The target was a TetR family transcriptional regulator from Pseudomonadota. Its binding site consisted of helical surfaces and a short loop, faced by two helices of a 71-residue minibinder.

Target sequence: MTSTPSTTSQTTSRPPRQRRHKERAREASIERILDAAEQLFAEFGYHGVTLKDVAKKVGVSSTLLHYHFSGKESIYEAVWARKAPISSRNRLAAMRRYAEEVGDDVTVEGALRAWIDTDLNAQIEQEEYWSAFGRIAAQANSSVGWGAEKMTNYFNPVVLALIDLLKKAMPDTDEERIFWGYHFVSGAMTHNMARTGRLDELSHGLCSSGDFEAIRQHMGTFMAAGFKAICEGTEAASSKSG

Starting binder sequence: LEEEIKAITENYEKMMKMIYNSMQEYLKEKAEEGSSDDIEEQVKNALKLYADFFILATYDYLDAIDEALAQ

The two are predicted to dock like this:
């Protein structure tokens, strides 16, 4: 009663060699477009880049960019999707390992280093791959609206995991002070990822804003001391004198 | 069937022409900039990208033909 023969399944697939060629070409062309776009966004910001700029840098027409992307926004989203998950996963894993290693002995500096050192190490060990994306993330973290959405989408779990560790390190501190401490810590990290070159000019070359080994050496200790100062507060101590 | 294959083929021809025209405009622009080791490297890298677009268009065409013949 339902004996209709099927005749179609054999003709829908290509030999593996052809699929490999198509897949390779797709991946290679997307990668080249994203590499060009990433550099432009890092240098000029989202609003300072046009599709024509991307096309010119990669060497194709704007029309051909539309083979893969509906517009500038979809390119920008793909730039984030390519690299942000790698950073997010690595930072979450590092904080998880730290928490497992120290248990109840969480420290502010330990938490902060677990939170950021994988990204600092990436900047040191793979600068060519990560420097432009770090600058893009710094711009997003310094923006309202659209930039904040990217930070939320990719990094909120990372931030919340850090907040939990900081609360464990400073269990007697009210939540408002924890969030203010995080706010200033986030600002320090953001400024260093921006690679502004201002430090280089001010110090006449003694220091470099691109020296991520020096940043890794100093930033964790600086942030931990500042965070603890916010949490301890001097106004509360002085008000108890009466 | 014949009308469907004709439409698929016309779309392929249009895409190939677009890729070719884009490549020719690029090469014309680079010829006006003169010759240097830097320009030569830029052209080699761009031609690899154009080759990738030609490959993509061709396999999209073959896939579309296979789907039409399966019906």

The site ran from a basic stretch, including target K22, R26 and R32, to the G59–S61 loop and a largely nonpolar patch around L64 and Y67. Structures and outcomes alike were computed, with each substitution's effect inferred from a predicted complex rather than measured. Each mutant was built on and compared with the best design so far, called the baseline.

The first mutant carried L56Y in binder helix 2, where leucine lay against target K22, A25, R26 and Y67. In short, predicted binding was far worse. The mutant could not be placed reliably on the target, perhaps because tyrosine was too bulky for this enclosed position.

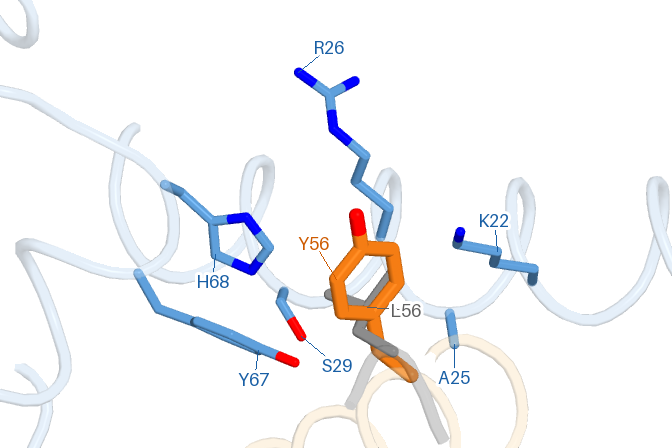
L56Y is shown with target K22, A25, R26, S29, Y67 and H68, with the old side chain gray, the new one orange and target residues blue. These views use one predicted model apiece and draw its polar contacts as dashes; the description keeps to bonds found in a majority of the models.

D63W replaced a helix 2 aspartate that formed salt bridges with target R14 and K22. This mutant was modeled as a worse binder than the baseline. Tryptophan found no lasting partner, and a new bridge from binder D52 to target R32 apparently did not make up for the lost charge pairs.

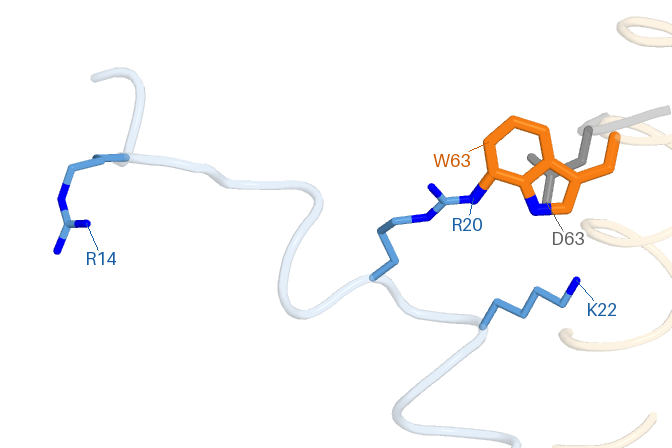
D63W is shown with target R14, R20 and K22.

Near the end of helix 2, A70L replaced an alanine that grazed target T11. The mutant was expected to roughly equal the baseline in binding. Leucine made no persistent contact, suggesting a position outside the interface, and the starting design remained the baseline.

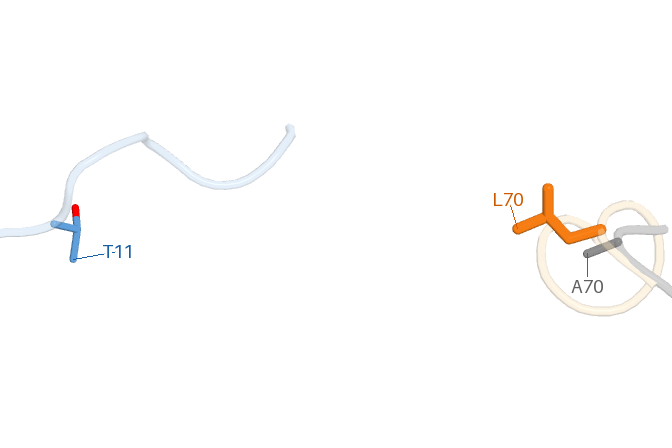
A70L is shown with target T11.

In helix 1, M15F replaced a methionine resting on target Y67. As modeled, it enhanced binding, and this mutant became the baseline. Phenylalanine reached both target L64 and Y67, and its flat, rigid ring probably covered the nonpolar patch better. Binder D60 also settled against target Y67, while the backbone hydrogen bonds from binder N45, L56 and A57 to the target were lost.

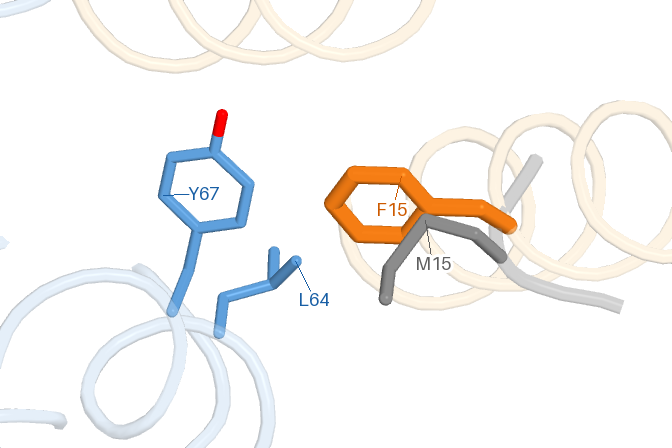
M15F is shown with target L64 and Y67.

L49G and F53Q were made together in helix 2. The leucine had touched target S29, R32, V58 and V60, and the phenylalanine target L64, Y67 and H68. The predicted effect on binding was strongly unfavorable, and no dependable bound arrangement emerged. Removing two hydrophobic side chains probably hollowed out the interface, and glycine may have loosened the helix, but their shares could not be separated.

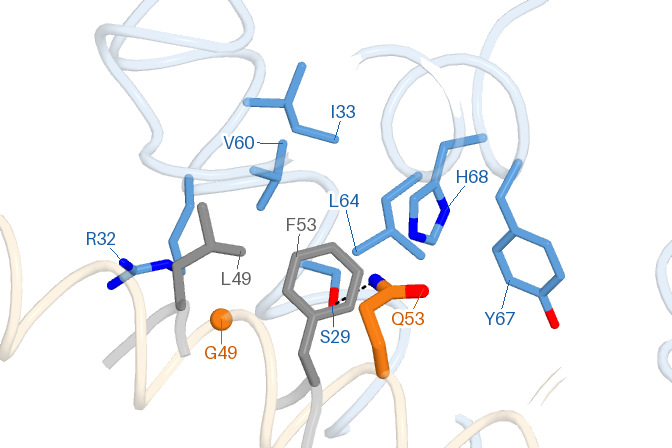
L49G and F53Q are shown with target S29, R32, I33, V60, L64, Y67 and H68.

Y26E replaced a helix 1 tyrosine lying over target G59. By the calculation, it severely compromised binding. Glutamate still touched that glycine, so the contacts alone did not explain the drop. Possibly a broad ring covered the exposed loop backbone better than a smaller, polar side chain could.

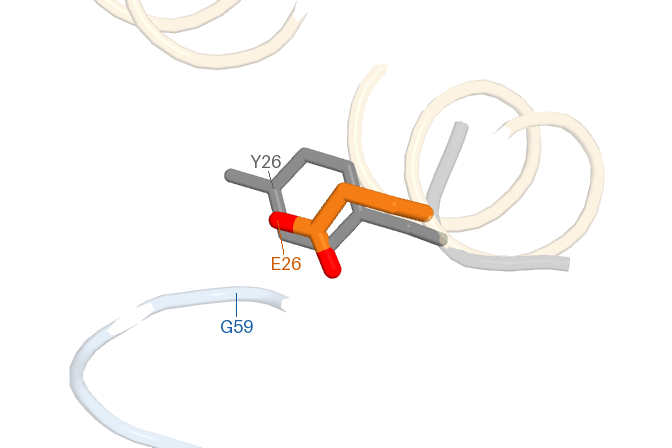
Y26E is shown with target G59.

The next mutant combined K48L and F53L in helix 2. The lysine sat against the similarly charged target R32, while the phenylalanine spanned target L64, Y67 and H68. The prediction came down to worse binding. Binder L48 still touched target R32, now without the repulsion, but L53 reached only target L64, which binder Y50 no longer touched. Reduced coverage of the patch may have outweighed any electrostatic relief.

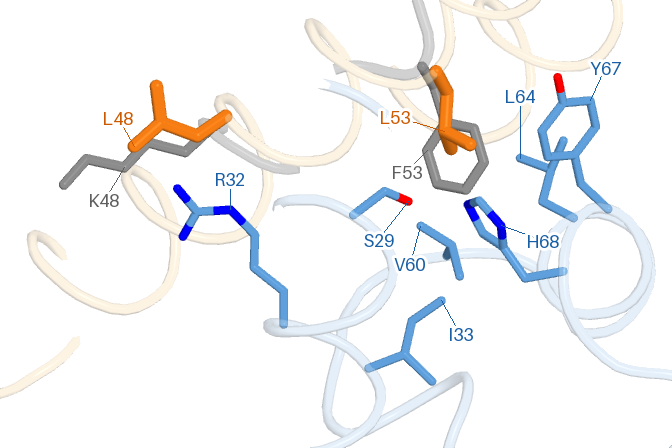
K48L and F53L are shown with target S29, R32, I33, V60, L64, Y67 and H68.

F53L was then paired with E25N, at a helix 1 glutamate that had no regular contact with the target. This mutant was computed to be a far worse binder than the baseline. Binder N25 likewise found no partner, and L53 again lost target Y67 and H68. Both F53L mutants thus pointed to a need for the ring, although neither isolated it, and the contacts did not explain why this pair fared worse.

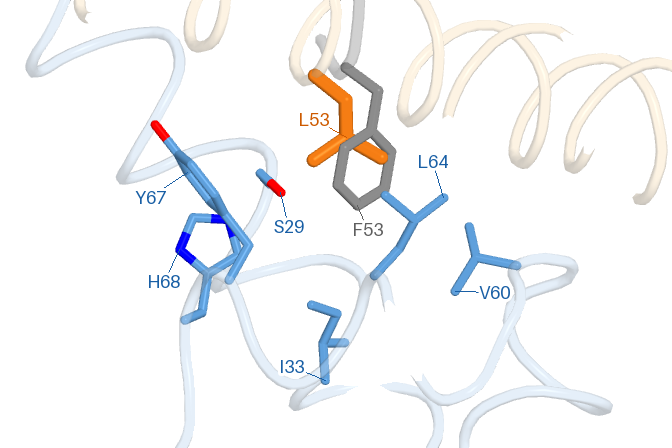
F53L is shown with target S29, I33, V60, L64, Y67 and H68.

A46W replaced a helix 2 alanine in light contact with target V58 and G59. The mutant was expected to fall far short of the baseline in binding. Tryptophan only brushed target R32, K57 and V58, while binder K48 lost target R32 and binder L49 lost target V58. The large ring probably pushed its neighbors out of place.

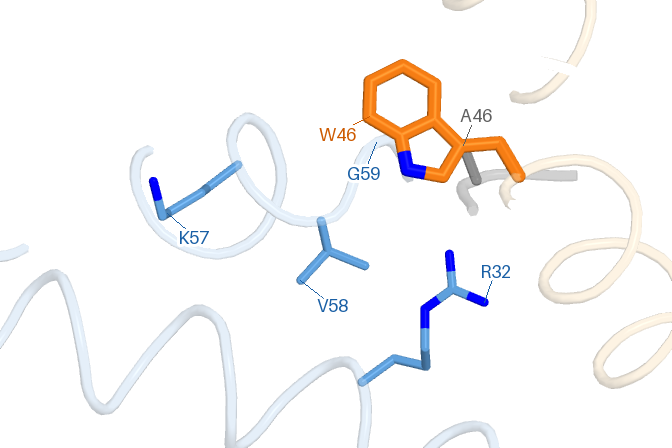
A46W is shown with target R32, K57, V58 and G59.

I19M changed a helix 1 isoleucine that just reached target L64. In the model, it impaired binding. Methionine and its neighbor M18 both lay against target L64, but binder Y50 lost its packing against target G59, as did binder D60 against target Y67. A closer local fit may have come at the expense of the fit elsewhere.

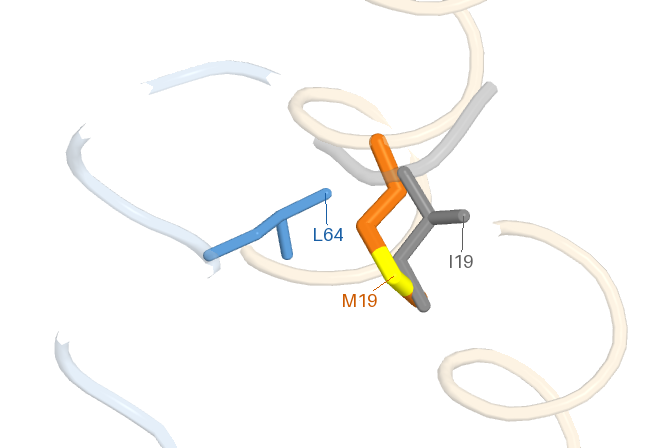
I19M is shown with target L64.

L62S replaced a helix 2 leucine that, in the baseline, skimmed target Q18. Its computed effect on binding was about neutral, and it was not kept. Serine made the same glancing contact, suggesting that the interface did not rely on a hydrophobic side chain here.

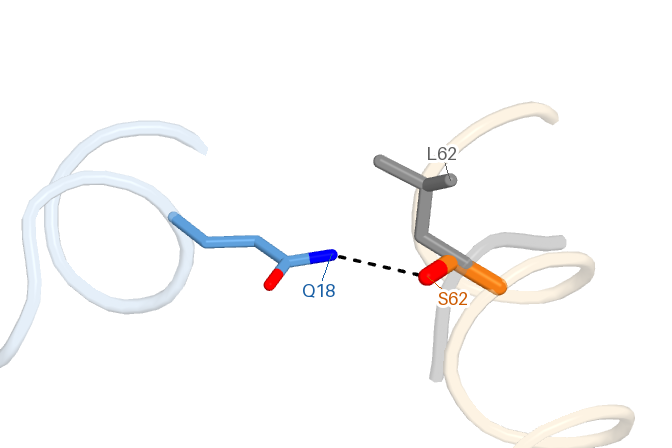
L62S is shown with target Q18.

Y59F removed the hydroxyl from a helix 2 tyrosine set against target Q18, H21 and K22. According to the prediction, it made little difference to binding, and the baseline stood. Phenylalanine kept the same partners, so the ring probably mattered more than the hydroxyl.

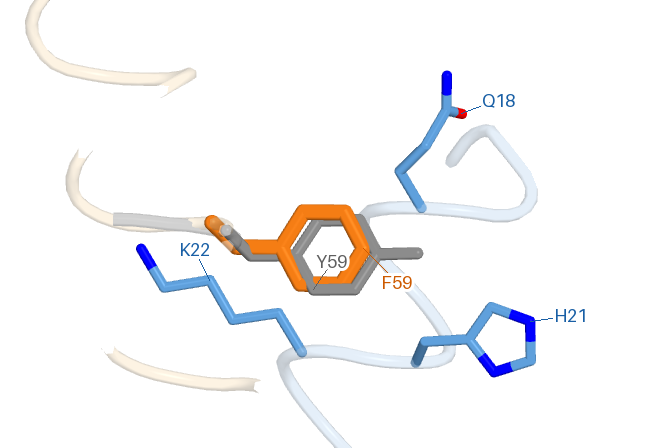
Y59F is shown with target Q18, H21 and K22.

S22L and D60W altered both helices at once. The serine had hydrogen-bonded to the backbone of target S61, while the aspartate formed a salt bridge with target K22 and a hydrogen bond with Y67. Put briefly, much worse binding was predicted, and the binder's placement became uncertain. Either substitution might have been responsible, since each put nonpolar bulk where a small polar group had bonded.

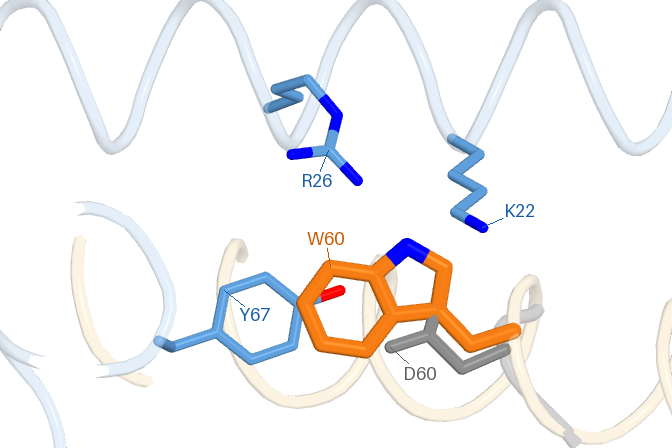
D60W is shown with target K22, R26 and Y67, with the mutant superimposed on the baseline's pose.

Y26T and L56M changed the tyrosine over target G59 and the leucine among target K22, A25, R26 and Y67. The modeled mutant was a much poorer binder than the baseline. Threonine kept contact with target G59 and hydrogen-bonded to its backbone, while methionine traded target K22 for H68. Together with Y26E and L56Y, this suggested that both positions were sensitive to shape, though neither substitution could be singled out.

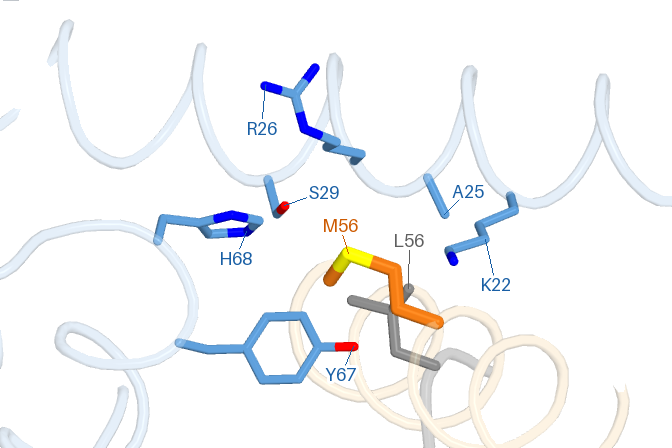
L56M is shown with target K22, A25, R26, S29, Y67 and H68.

Y50H and D52E were combined in helix 2. The tyrosine had touched target G59, V60 and L64 and hydrogen-bonded to the G59 backbone, while the aspartate touched target A25. The mutant was expected to surpass the baseline in binding, and it took the baseline's place. Histidine retained only target V60, but glutamate lay along target A25, A28, S29 and R32, with a hydrogen bond to the S29 backbone and a salt bridge to R32. The close approach of like charges between binder K48 and target R32 also disappeared. Glutamate's longer reach was a plausible cause, although neither substitution was tested alone.

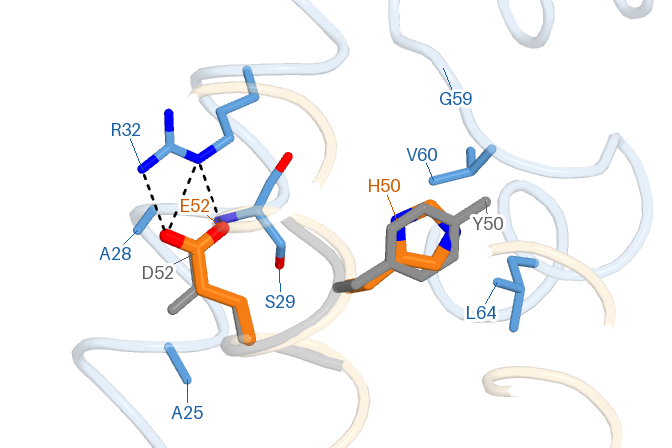
Y50H and D52E are shown with target A25, A28, S29, R32, G59, V60 and L64.

L49V shortened the helix 2 leucine that touched target S29, R32, V58 and V60. The modeled substitution weakened binding and was not retained. Valine kept the other partners but lost target S29, which binder F53 now touched. It was probably too short to fill the space.

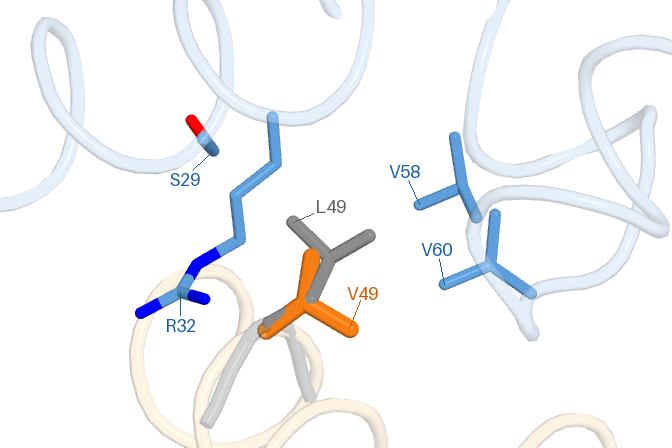
L49V is shown with target S29, R32, V58 and V60.

The best design overall carried M15F, Y50H and D52E. It had a confidently modeled interface and was predicted to bind far better than the starting design.

Final binder sequence: LEEEIKAITENYEKFMKMIYNSMQEYLKEKAEEGSSDDIEEQVKNALKLHAEFFILATYDYLDAIDEALAQ

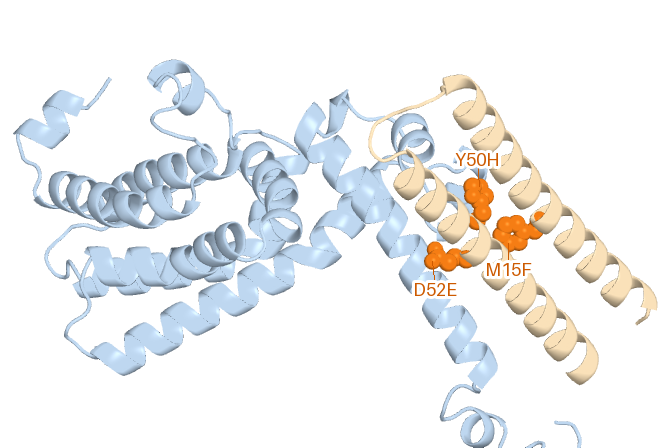
The final complex is shown with the target pale blue, the binder pale orange and the side chains changed by M15F, Y50H and D52E as orange spheres.

Against this target, the predictions favored a hydrophobic center, with binder F15 and F53 covering target L64 and Y67, leucines at binder positions 49 and 56, and binder Y26 over the target's loop. Around it, they favored acidic side chains facing basic ones, with binder E52 (tested only alongside H50) at target R32 and binder D60 and D63 at target K22. Binder S22 supplied a small hydrogen-bonding group at the loop. Binder positions 62 and 70 tolerated the changes tried, and position 59 accepted either tyrosine or phenylalanine. The predictions argued against shrinking the central hydrophobic side chains, lengthening binder I19 to methionine, or placing large rings at binder positions 46, 56, 63 and possibly 60.